# Nanobody substitutions against a Saccharothrix carrier domain

The site on this carrier domain-containing protein from Saccharothrix posed a mixed chemical problem. Its largely helical surface placed acidic side chains beside nonpolar ones, so a binder had to cover hydrophobic groups without stranding the neighbouring charges. All structures and binding effects described here were computed predictions, not experimental findings.

Target sequence: MSSAKAVVGSILTGEFRIRPEDMKPGATLADLNIDSLTVVELIEAVGQELGVRISEHEVTQWHTIPDLVATVEAKLAQRSAEPGR

Starting nanobody: QVQLVESGGGLVQAGGSLRLSCAASGYIFSINLMGWFRQAPGKEREGVAAMYLGDGRTLYADSVKGRFTISRDKGKNTVYLQMDSLKPEDTATYYCAASERRYPISQADHWGQGTQVTVSS

The predicted pose of the binder on its target:
């Protein structure tokens, strides 16, 4: 679960060039100048890295980084709980 | 060494349609992602639509879904933005962008000069 936070943070500060000092807990993605198109790119990048599918209905620019991390953690937990095969 | 030239902008009544074109020239073989942005006076530039050139997958901003369609020709040299059901709030300068990276398109390496779209009520 801590790997989800680390991966999201790395993608935001790396490819999306968000400054770490701007990543305050209460800031929405929109506060970080991440518009609706960029949110779709962000969830695709995170999903590809962690092997989960995140719907654009589940994460919007009005969510915070902790909200995004929680969504990713839920997807990872759901994937692990599903029967094999 | 990549040049992007937008065309197709103009004045149109609300509810109308326009088709923008972006012609890419130069060394285009390393371009992986192309997209459209817009900027109205006094506002920040915002993403409108993007396309991954490898598999043709498309992405859209919330405000244009169902109304705008990004497409390209077979040669990968031209992308289009079909804009239907236009609203006055779509009024902006529209820019084409091309990136050698897979994301984000907002960090694209190449940008056009823009074409004006004005939607009157």
């Amino acid at each position: 679960m801590s790997s989800a936070k680390a991966v999201v943070g790395s993608i935001l500060t790396g490819e999306f060039r968000i400054r770490p000092e701007d990543m305050k807990p209460g800031a929405t993605l929109a506060d970080l100048n991440i518009d609706s198109l960029t949110v779709v790119e962000l969830i695709e990048a995170v999903g590809q890295e962690l092997g989960v599918r995140i719907s654009e209905h589940e994460v919007t620019q009005w969510h915070t980084i902790p909200d995004l991390v929680a969504t990713v953690e839920a997807k990872l937990a759901q994937r692990s709980a599903e029967p094999g095969r | 060494q990549v040049q992007l030239v937008e065309s197709g902008g103009g004045l149109v009544q609300a509810g109308g349609s326009l088709r923008l074109s972006c012609a890419a020239s130069g060394y285009i073989f390393s371009i992986n992602l192309m997209g459209w942005f817009r900027q109205a006076p006094g506002k920040e530039r915002e993403g409108v639509a993007a396309m991954y050139l490898g598999d043709g997958r498309t992405l859209y901003a919330d405000s244009v879904k169902g109304r705008f369609t990004i497409s390209r020709d077979k040669g990968k040299n031209t992308v289009y933005l079909q804009m239907d059901s236009l609203k006055p709030e779509d009024t902006a300068t529209y820019y084409c962008a091309a990136s050698e990276r897979r994301y984000p398109i907002s960090q694209a390496d190449h940008w056009g000069q823009g074409t004006q779209v004005t939607v009157s009520s």

Residues were numbered sequentially along each chain, without an antibody numbering scheme. Initially, the nanobody's third binding loop, CDR3, lay against target Glu15, Phe16, Glu41, Ala45 and Gln48. CDR2 met target Val40 and Glu44, and the framework reached target Asp35, Ser36 and Glu56. Every substitution was made in the nanobody and compared with the parent sequence, the best design up to that round.

## Round 1: Gln107 to Leu

Gln107 in CDR3, which grazed target Glu15 and Arg17, was changed to Leu. The modelled interface improved, and the variant became the parent sequence. Leu107 packed against target Phe16 and Arg17, probably because a nonpolar side chain suited the aromatic ring and the hydrocarbon stem of the arginine.

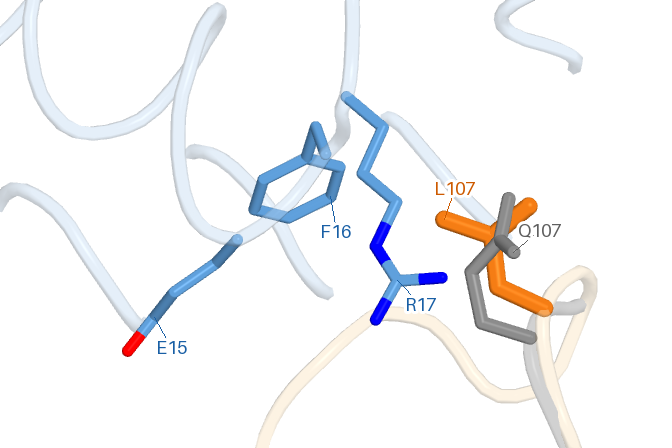
Gln107 to Leu beside target Glu15, Phe16 and Arg17, with the old side chain gray, the new one orange and target residues blue. Throughout, dashed lines are the polar contacts of just the one model drawn; some don't hold up in repeat predictions, and the text doesn't count them.

## Round 2: Pro104 to Val

Val replaced Pro104, a CDR3 residue resting on target Phe16. The modelled interface deteriorated sharply, and Pro was kept. Val104 touched both target Phe16 and Glu15, so lost contact was not the explanation. Proline restricts the backbone, and its ring may have held the loop in a favorable shape.

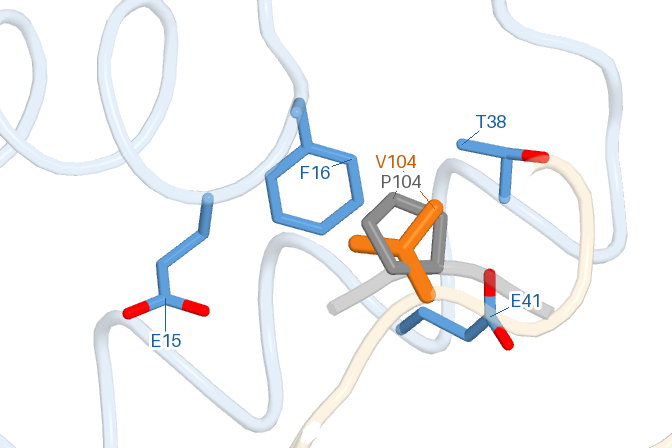
Pro104 to Val, with target Glu15, Phe16, Thr38 and Glu41.

## Round 3: Arg102 to Asn, Tyr103 to His, Pro104 to His

Three consecutive CDR3 residues changed: Arg102, which brushed target Glu15, Tyr103, which packed against it, and Pro104, which lay on target Phe16. The modelled interface deteriorated, leaving the parent sequence in place.

His104 hydrogen-bonded to target Glu15 and packed against it, Phe16 and Glu41, while nanobody Ser106 settled on target Thr38. Asn102 and His103 made no stable contacts. The gains apparently did not offset the losses, although no single substitution could be blamed.

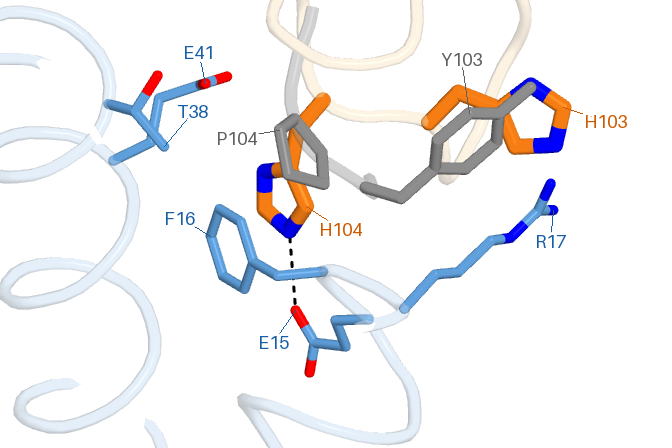
Pro104 to His and Tyr103 to His, with target Glu15, Phe16, Arg17, Thr38 and Glu41.

## Round 4: Arg102 to Tyr, Ile105 to Asn

In the parent sequence, Arg102 lightly touched target Glu15, and the backbone of Ile105 hydrogen-bonded to target Glu41. Substituting both made the modelled interface deteriorate severely, and the pair was discarded. No reliable binding arrangement emerged. Losing a positive charge or a hydrophobic side chain could each have contributed.

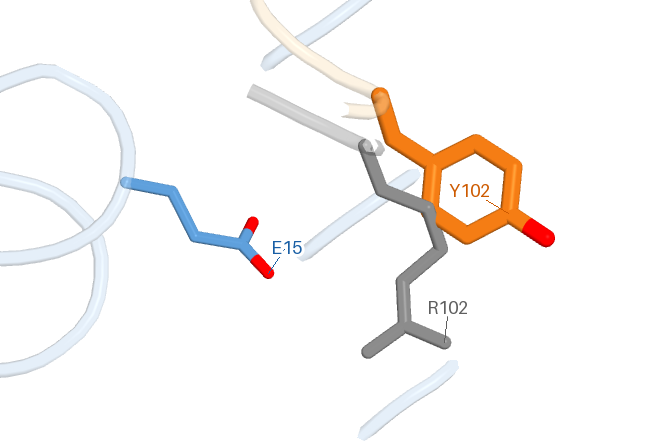
Arg102 to Tyr near target Glu15, with the variant overlaid on the earlier pose.

## Round 5: Ser106 to Thr

Ser106 in CDR3, in marginal contact with target Thr38, became Thr. This caused the modelled interface to deteriorate, so Ser stayed. Thr106 had no persistent target contact. Its extra methyl group may have fitted the loop poorly, but the contacts gave little explanation.

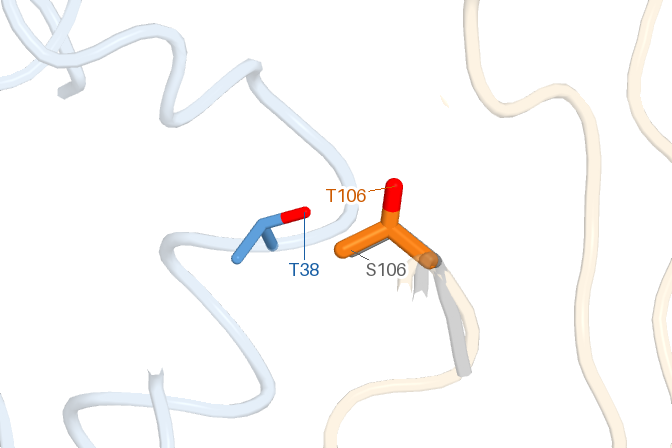
Ser106 to Thr beside target Thr38.

## Round 6: Arg101 to Gly, Pro104 to Ile, Leu107 to Gln

Of these CDR3 residues, Arg101 had no stable target contact, Pro104 covered target Phe16, and Leu107 met target Phe16 and Arg17. A large deterioration of the modelled interface followed, and none of the substitutions was retained.

Gly101 remained unengaged, Ile104 only skimmed target Glu41, and Gln107 packed on target Arg17 alone. Two positions had thus left target Phe16, and exchanging Pro out and Gly in probably loosened the loop.

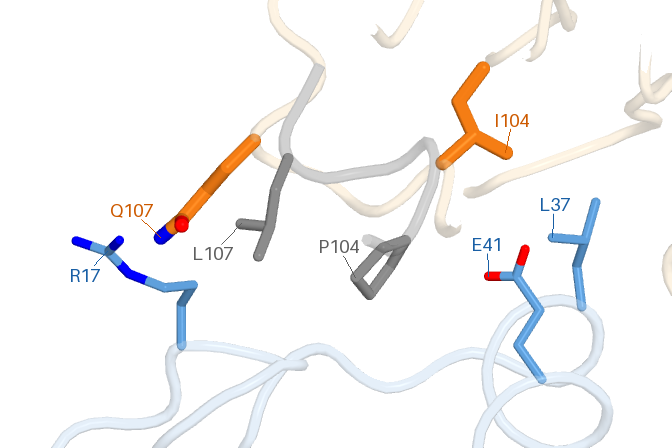
Pro104 to Ile and Leu107 to Gln near target Arg17, Leu37 and Glu41, with the old binder overlaid on the new pose.

## Round 7: Leu59 to Phe, Tyr103 to Trp, Pro104 to Val

Before substitution, Leu59 in CDR2 packed against target Val40 and Glu41, Tyr103 against target Glu15, and Pro104 against target Phe16. The modelled interface deteriorated, and the parent sequence stood.

Phe59 met target Val40 and Glu44, Trp103 spanned target Phe16, Glu44, Ala45 and Gln48, and Val104 stayed on Phe16. Nanobody Arg102 gained a hydrogen bond to target Gln48. The setback was milder than with Val104 alone, suggesting partial compensation by one or both larger aromatic residues.

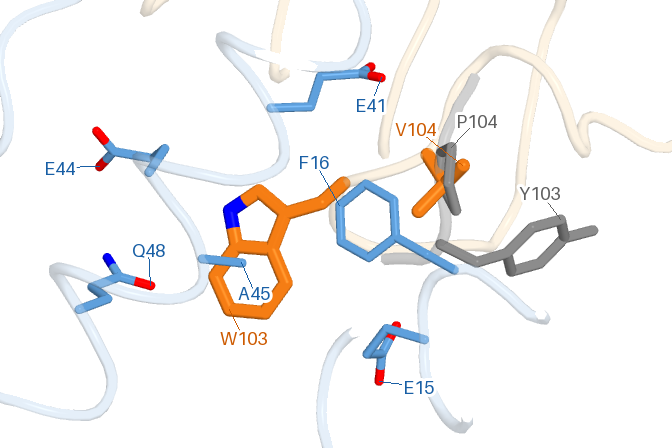
Tyr103 to Trp and Pro104 to Val near target Glu15, Phe16, Glu41, Glu44, Ala45 and Gln48, with the old binder overlaid on the new pose.

## Round 8: Tyr52 to Arg, Leu53 to Ser, Arg102 to Lys

In CDR2, Tyr52 grazed target Glu41 and Leu53 had no lasting contact, while Arg102 in CDR3 brushed target Glu15. With the three substitutions, the modelled interface improved, and all were carried forward.

Arg52 formed a salt bridge with target Glu44, whereas Ser53 and Lys102 made no stable contacts. Charge pairing with the acidic helix was the likeliest reason, though Arg52 was not tested alone.

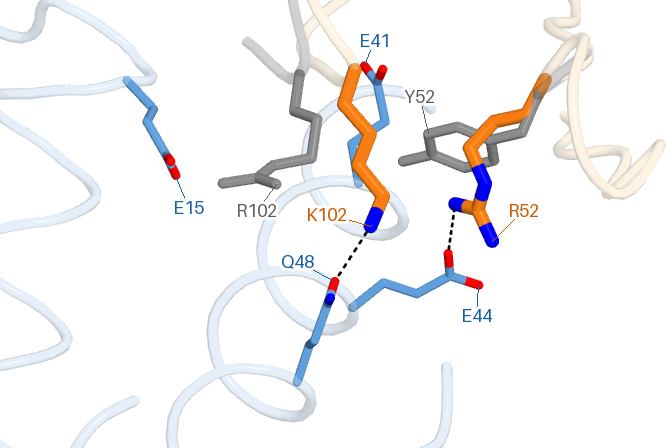
Tyr52 to Arg and Arg102 to Lys, with target Glu15, Glu41, Glu44 and Gln48.

## Round 9: Leu59 to Glu, Ile105 to Val

Leu59 lay against target Val40 and Glu41, and Ile105 bonded to Glu41 through its backbone. After both were replaced, the modelled interface deteriorated greatly, and the variant was dropped.

Val105 preserved the hydrogen bond. Glu59 still touched target Val40 but brought a negative charge close to target Glu41. Repulsion was a plausible cause, although the smaller side chain at 105 may also have mattered.

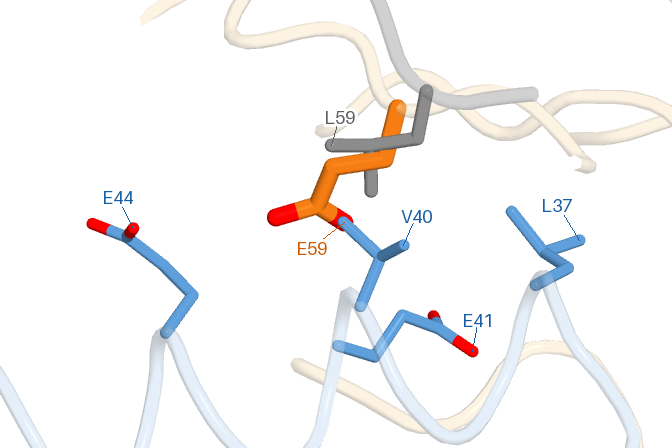
Leu59 to Glu, with target Leu37, Val40, Glu41 and Glu44.

## Round 10: Gly54 to Ser, Asp55 to Ser

Gly54 and Asp55 in CDR2, neither in stable contact with the target, both became Ser. The modelled interface was essentially unchanged, and the parent sequence was kept. Neither serine engaged the target, which probably explained the tolerance. Nanobody Tyr103 exchanged packing on target Glu15 for a hydrogen bond to target Gln48.

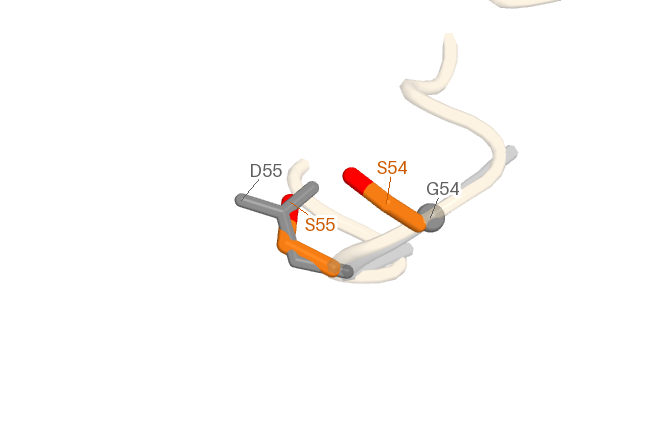
Gly54 to Ser and Asp55 to Ser, with no target residue near enough to draw.

## Round 11: Arg101 to Asn, Lys102 to Thr, Tyr103 to Ile

In this parent sequence, Arg101 packed on target Glu15 and hydrogen-bonded to its backbone, while lying near the like-charged target Arg17. Lys102 had no stable contact, and Tyr103 covered target Glu15, Phe16, Glu41 and Ala45.

The modelled interface deteriorated markedly, and the substitutions were rejected. The variant could not be placed reliably on the target. Removing two positive charges and a broad aromatic contact together probably left CDR3 with too little to anchor it.

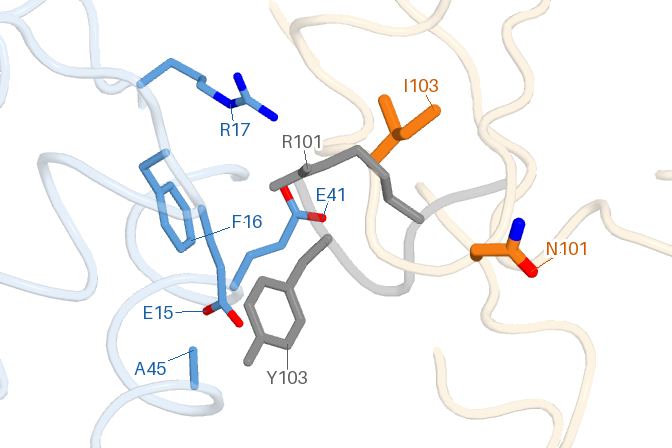
Tyr103 to Ile and Arg101 to Asn near target Glu15, Phe16, Arg17, Glu41 and Ala45, with the variant overlaid on the earlier pose.

## Round 12: Lys102 to Arg, Pro104 to Ile

The unengaged Lys102 reverted to Arg, and Ile replaced Pro104 on target Phe16. The result was a steep deterioration of the modelled interface, so neither was adopted.

Arg102 grazed target Gln48, and Ile104 packed on target Glu15 and Phe16, with a backbone hydrogen bond to target Glu41. Nanobody Tyr103 gained a bond to Gln48 but left Glu15 and Phe16, and Arg101 lost its bond to Glu15. The loop seemed to have rearranged at the expense of existing contacts.

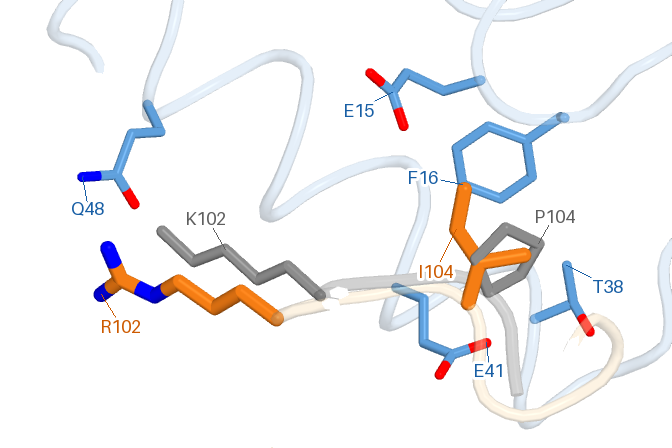
Pro104 to Ile and Lys102 to Arg, with target Glu15, Phe16, Thr38, Glu41 and Gln48.

## Round 13: Pro104 to Ile, Asp109 to Glu

Pro104, on target Phe16, was substituted together with Asp109, a CDR3 residue without stable target contact. The modelled interface deteriorated heavily, and the parent sequence remained.

Glu109 stayed unengaged, and Ile104 repeated its round 12 contacts. Nanobody Tyr103 bonded to target Gln48 but lost its packing on target Glu15, Phe16 and Glu41. Framework Asp62 also approached the like-charged target Glu56. The recurring disturbance of Tyr103 pointed toward the shared Ile104.

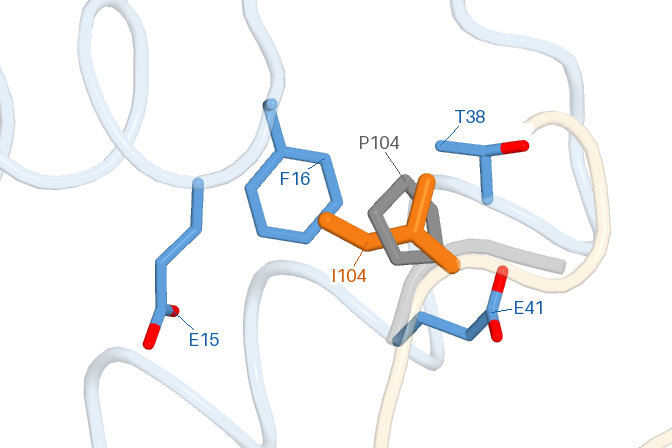
Pro104 to Ile, with target Glu15, Phe16, Thr38 and Glu41.

## Round 14: Ile105 to Lys

Lys replaced Ile105, whose backbone hydrogen-bonded to target Glu41. The modelled interface deteriorated drastically, and Ile was retained. No dependable pose was found, despite the opposite charge nearby. As with Asn and Val in earlier combinations, the replacement may have lacked the hydrophobic bulk and shape needed here.

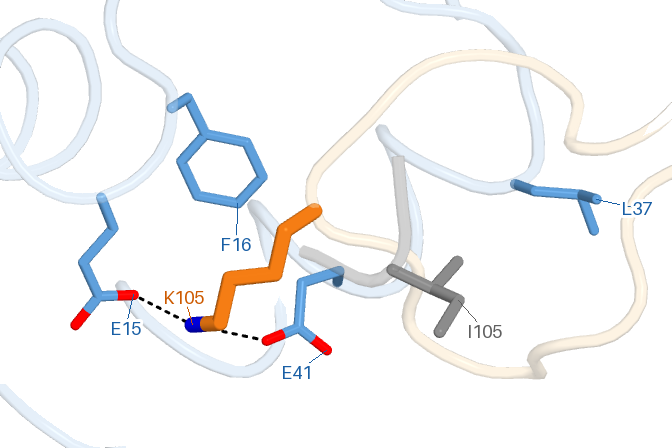
Ile105 to Lys, with target Glu15, Phe16, Leu37 and Glu41.

## Round 15: Leu33 to Ile, Asp55 to Ser

Leu33 in CDR1 made slight contact with target Glu41, while Asp55 had no stable target contact. Their substitution improved the modelled interface, giving a new parent sequence.

Ile33 and Ser55 contacted the target much as their predecessors had. Nanobody Tyr103 gained packing on target Glu44 and a hydrogen bond to target Gln48, while Arg101 lost its bond to target Glu15 and Leu107 left target Phe16. These shifts did not clearly explain the gain. Ser55 had brought no benefit alongside Ser54, which hinted at Ile33 without isolating it.

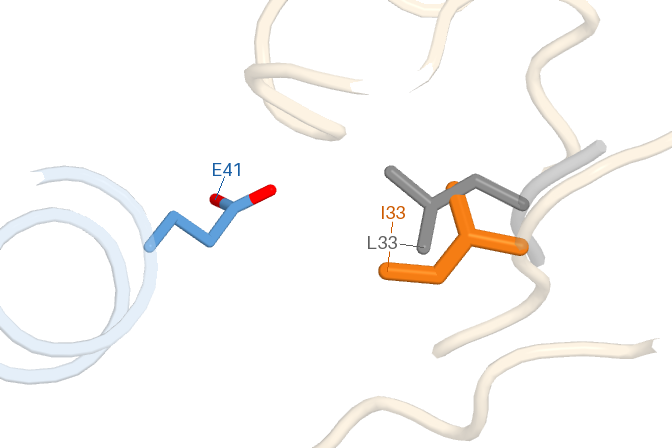
Leu33 to Ile beside target Glu41.

## Round 16: Lys102 to Arg, Pro104 to Ile

The round 12 pair was applied to the new parent sequence, in which Lys102 hydrogen-bonded to target Gln48 and Pro104 rested on target Phe16. Again the modelled interface deteriorated sharply, and both were discarded.

Arg102 only skimmed target Gln48. Ile104 kept the Phe16 contact, but nanobody Tyr103 no longer packed on target Glu41 or Glu44, consistent with proline helping to position its neighbour.

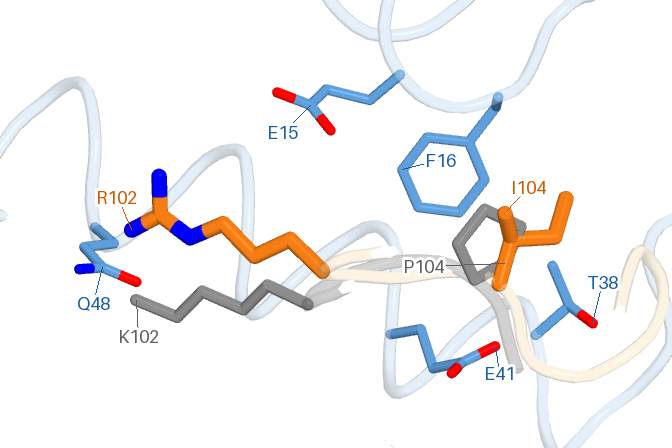
Pro104 to Ile and Lys102 to Arg, with target Glu15, Phe16, Thr38, Glu41 and Gln48.

## Final design

The best design came from round 15 and had a confidently predicted interface, greatly improved over the start. It carried Leu33 to Ile, Tyr52 to Arg, Leu53 to Ser, Asp55 to Ser, Arg102 to Lys and Gln107 to Leu.

Final nanobody: QVQLVESGGGLVQAGGSLRLSCAASGYIFSINIMGWFRQAPGKEREGVAAMRSGSGRTLYADSVKGRFTISRDKGKNTVYLQMDSLKPEDTATYYCAASERKYPISLADHWGQGTQVTVSS

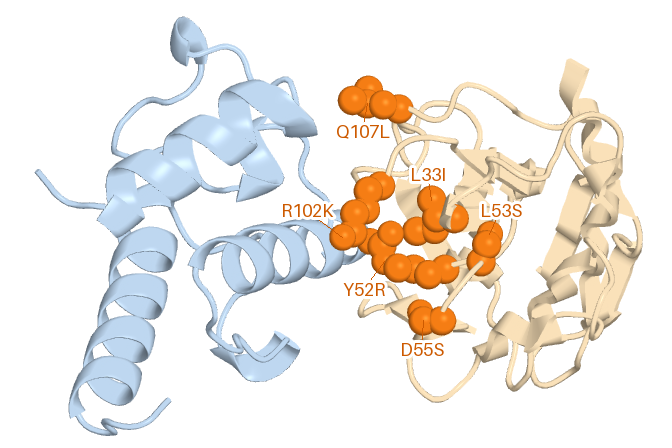
The final complex, with the target pale blue, the binder pale orange and side chains differing from the start as orange spheres.

## What the predictions favored at this site

The predictions favored a CDR3 core of Tyr103, Pro104 and Ile105. Aromatic Tyr103 covered target Phe16, Glu41, Glu44 and Ala45 and hydrogen-bonded to target Gln48, as did Lys102. Rigid Pro104 rested on target Phe16, and hydrophobic Ile105 bonded through its backbone to target Glu41. Nonpolar Leu107 was preferred to Gln beside target Arg17.

Outside CDR3, the favored design paired positive charges with target acids, Arg52 with Glu44 and Lys65 with Glu56, and kept nonpolar Leu59 against target Val40 and Glu41. Framework Gly47 and Asp62 supplied backbone hydrogen bonds to target Asp35 and Ser36, respectively.

The predictions argued against replacing Pro104 or Ile105, enlarging Ser106 to Thr and, less directly, placing a negative charge at position 59. Additional contacts did not reliably help when the loop's existing packing was disturbed.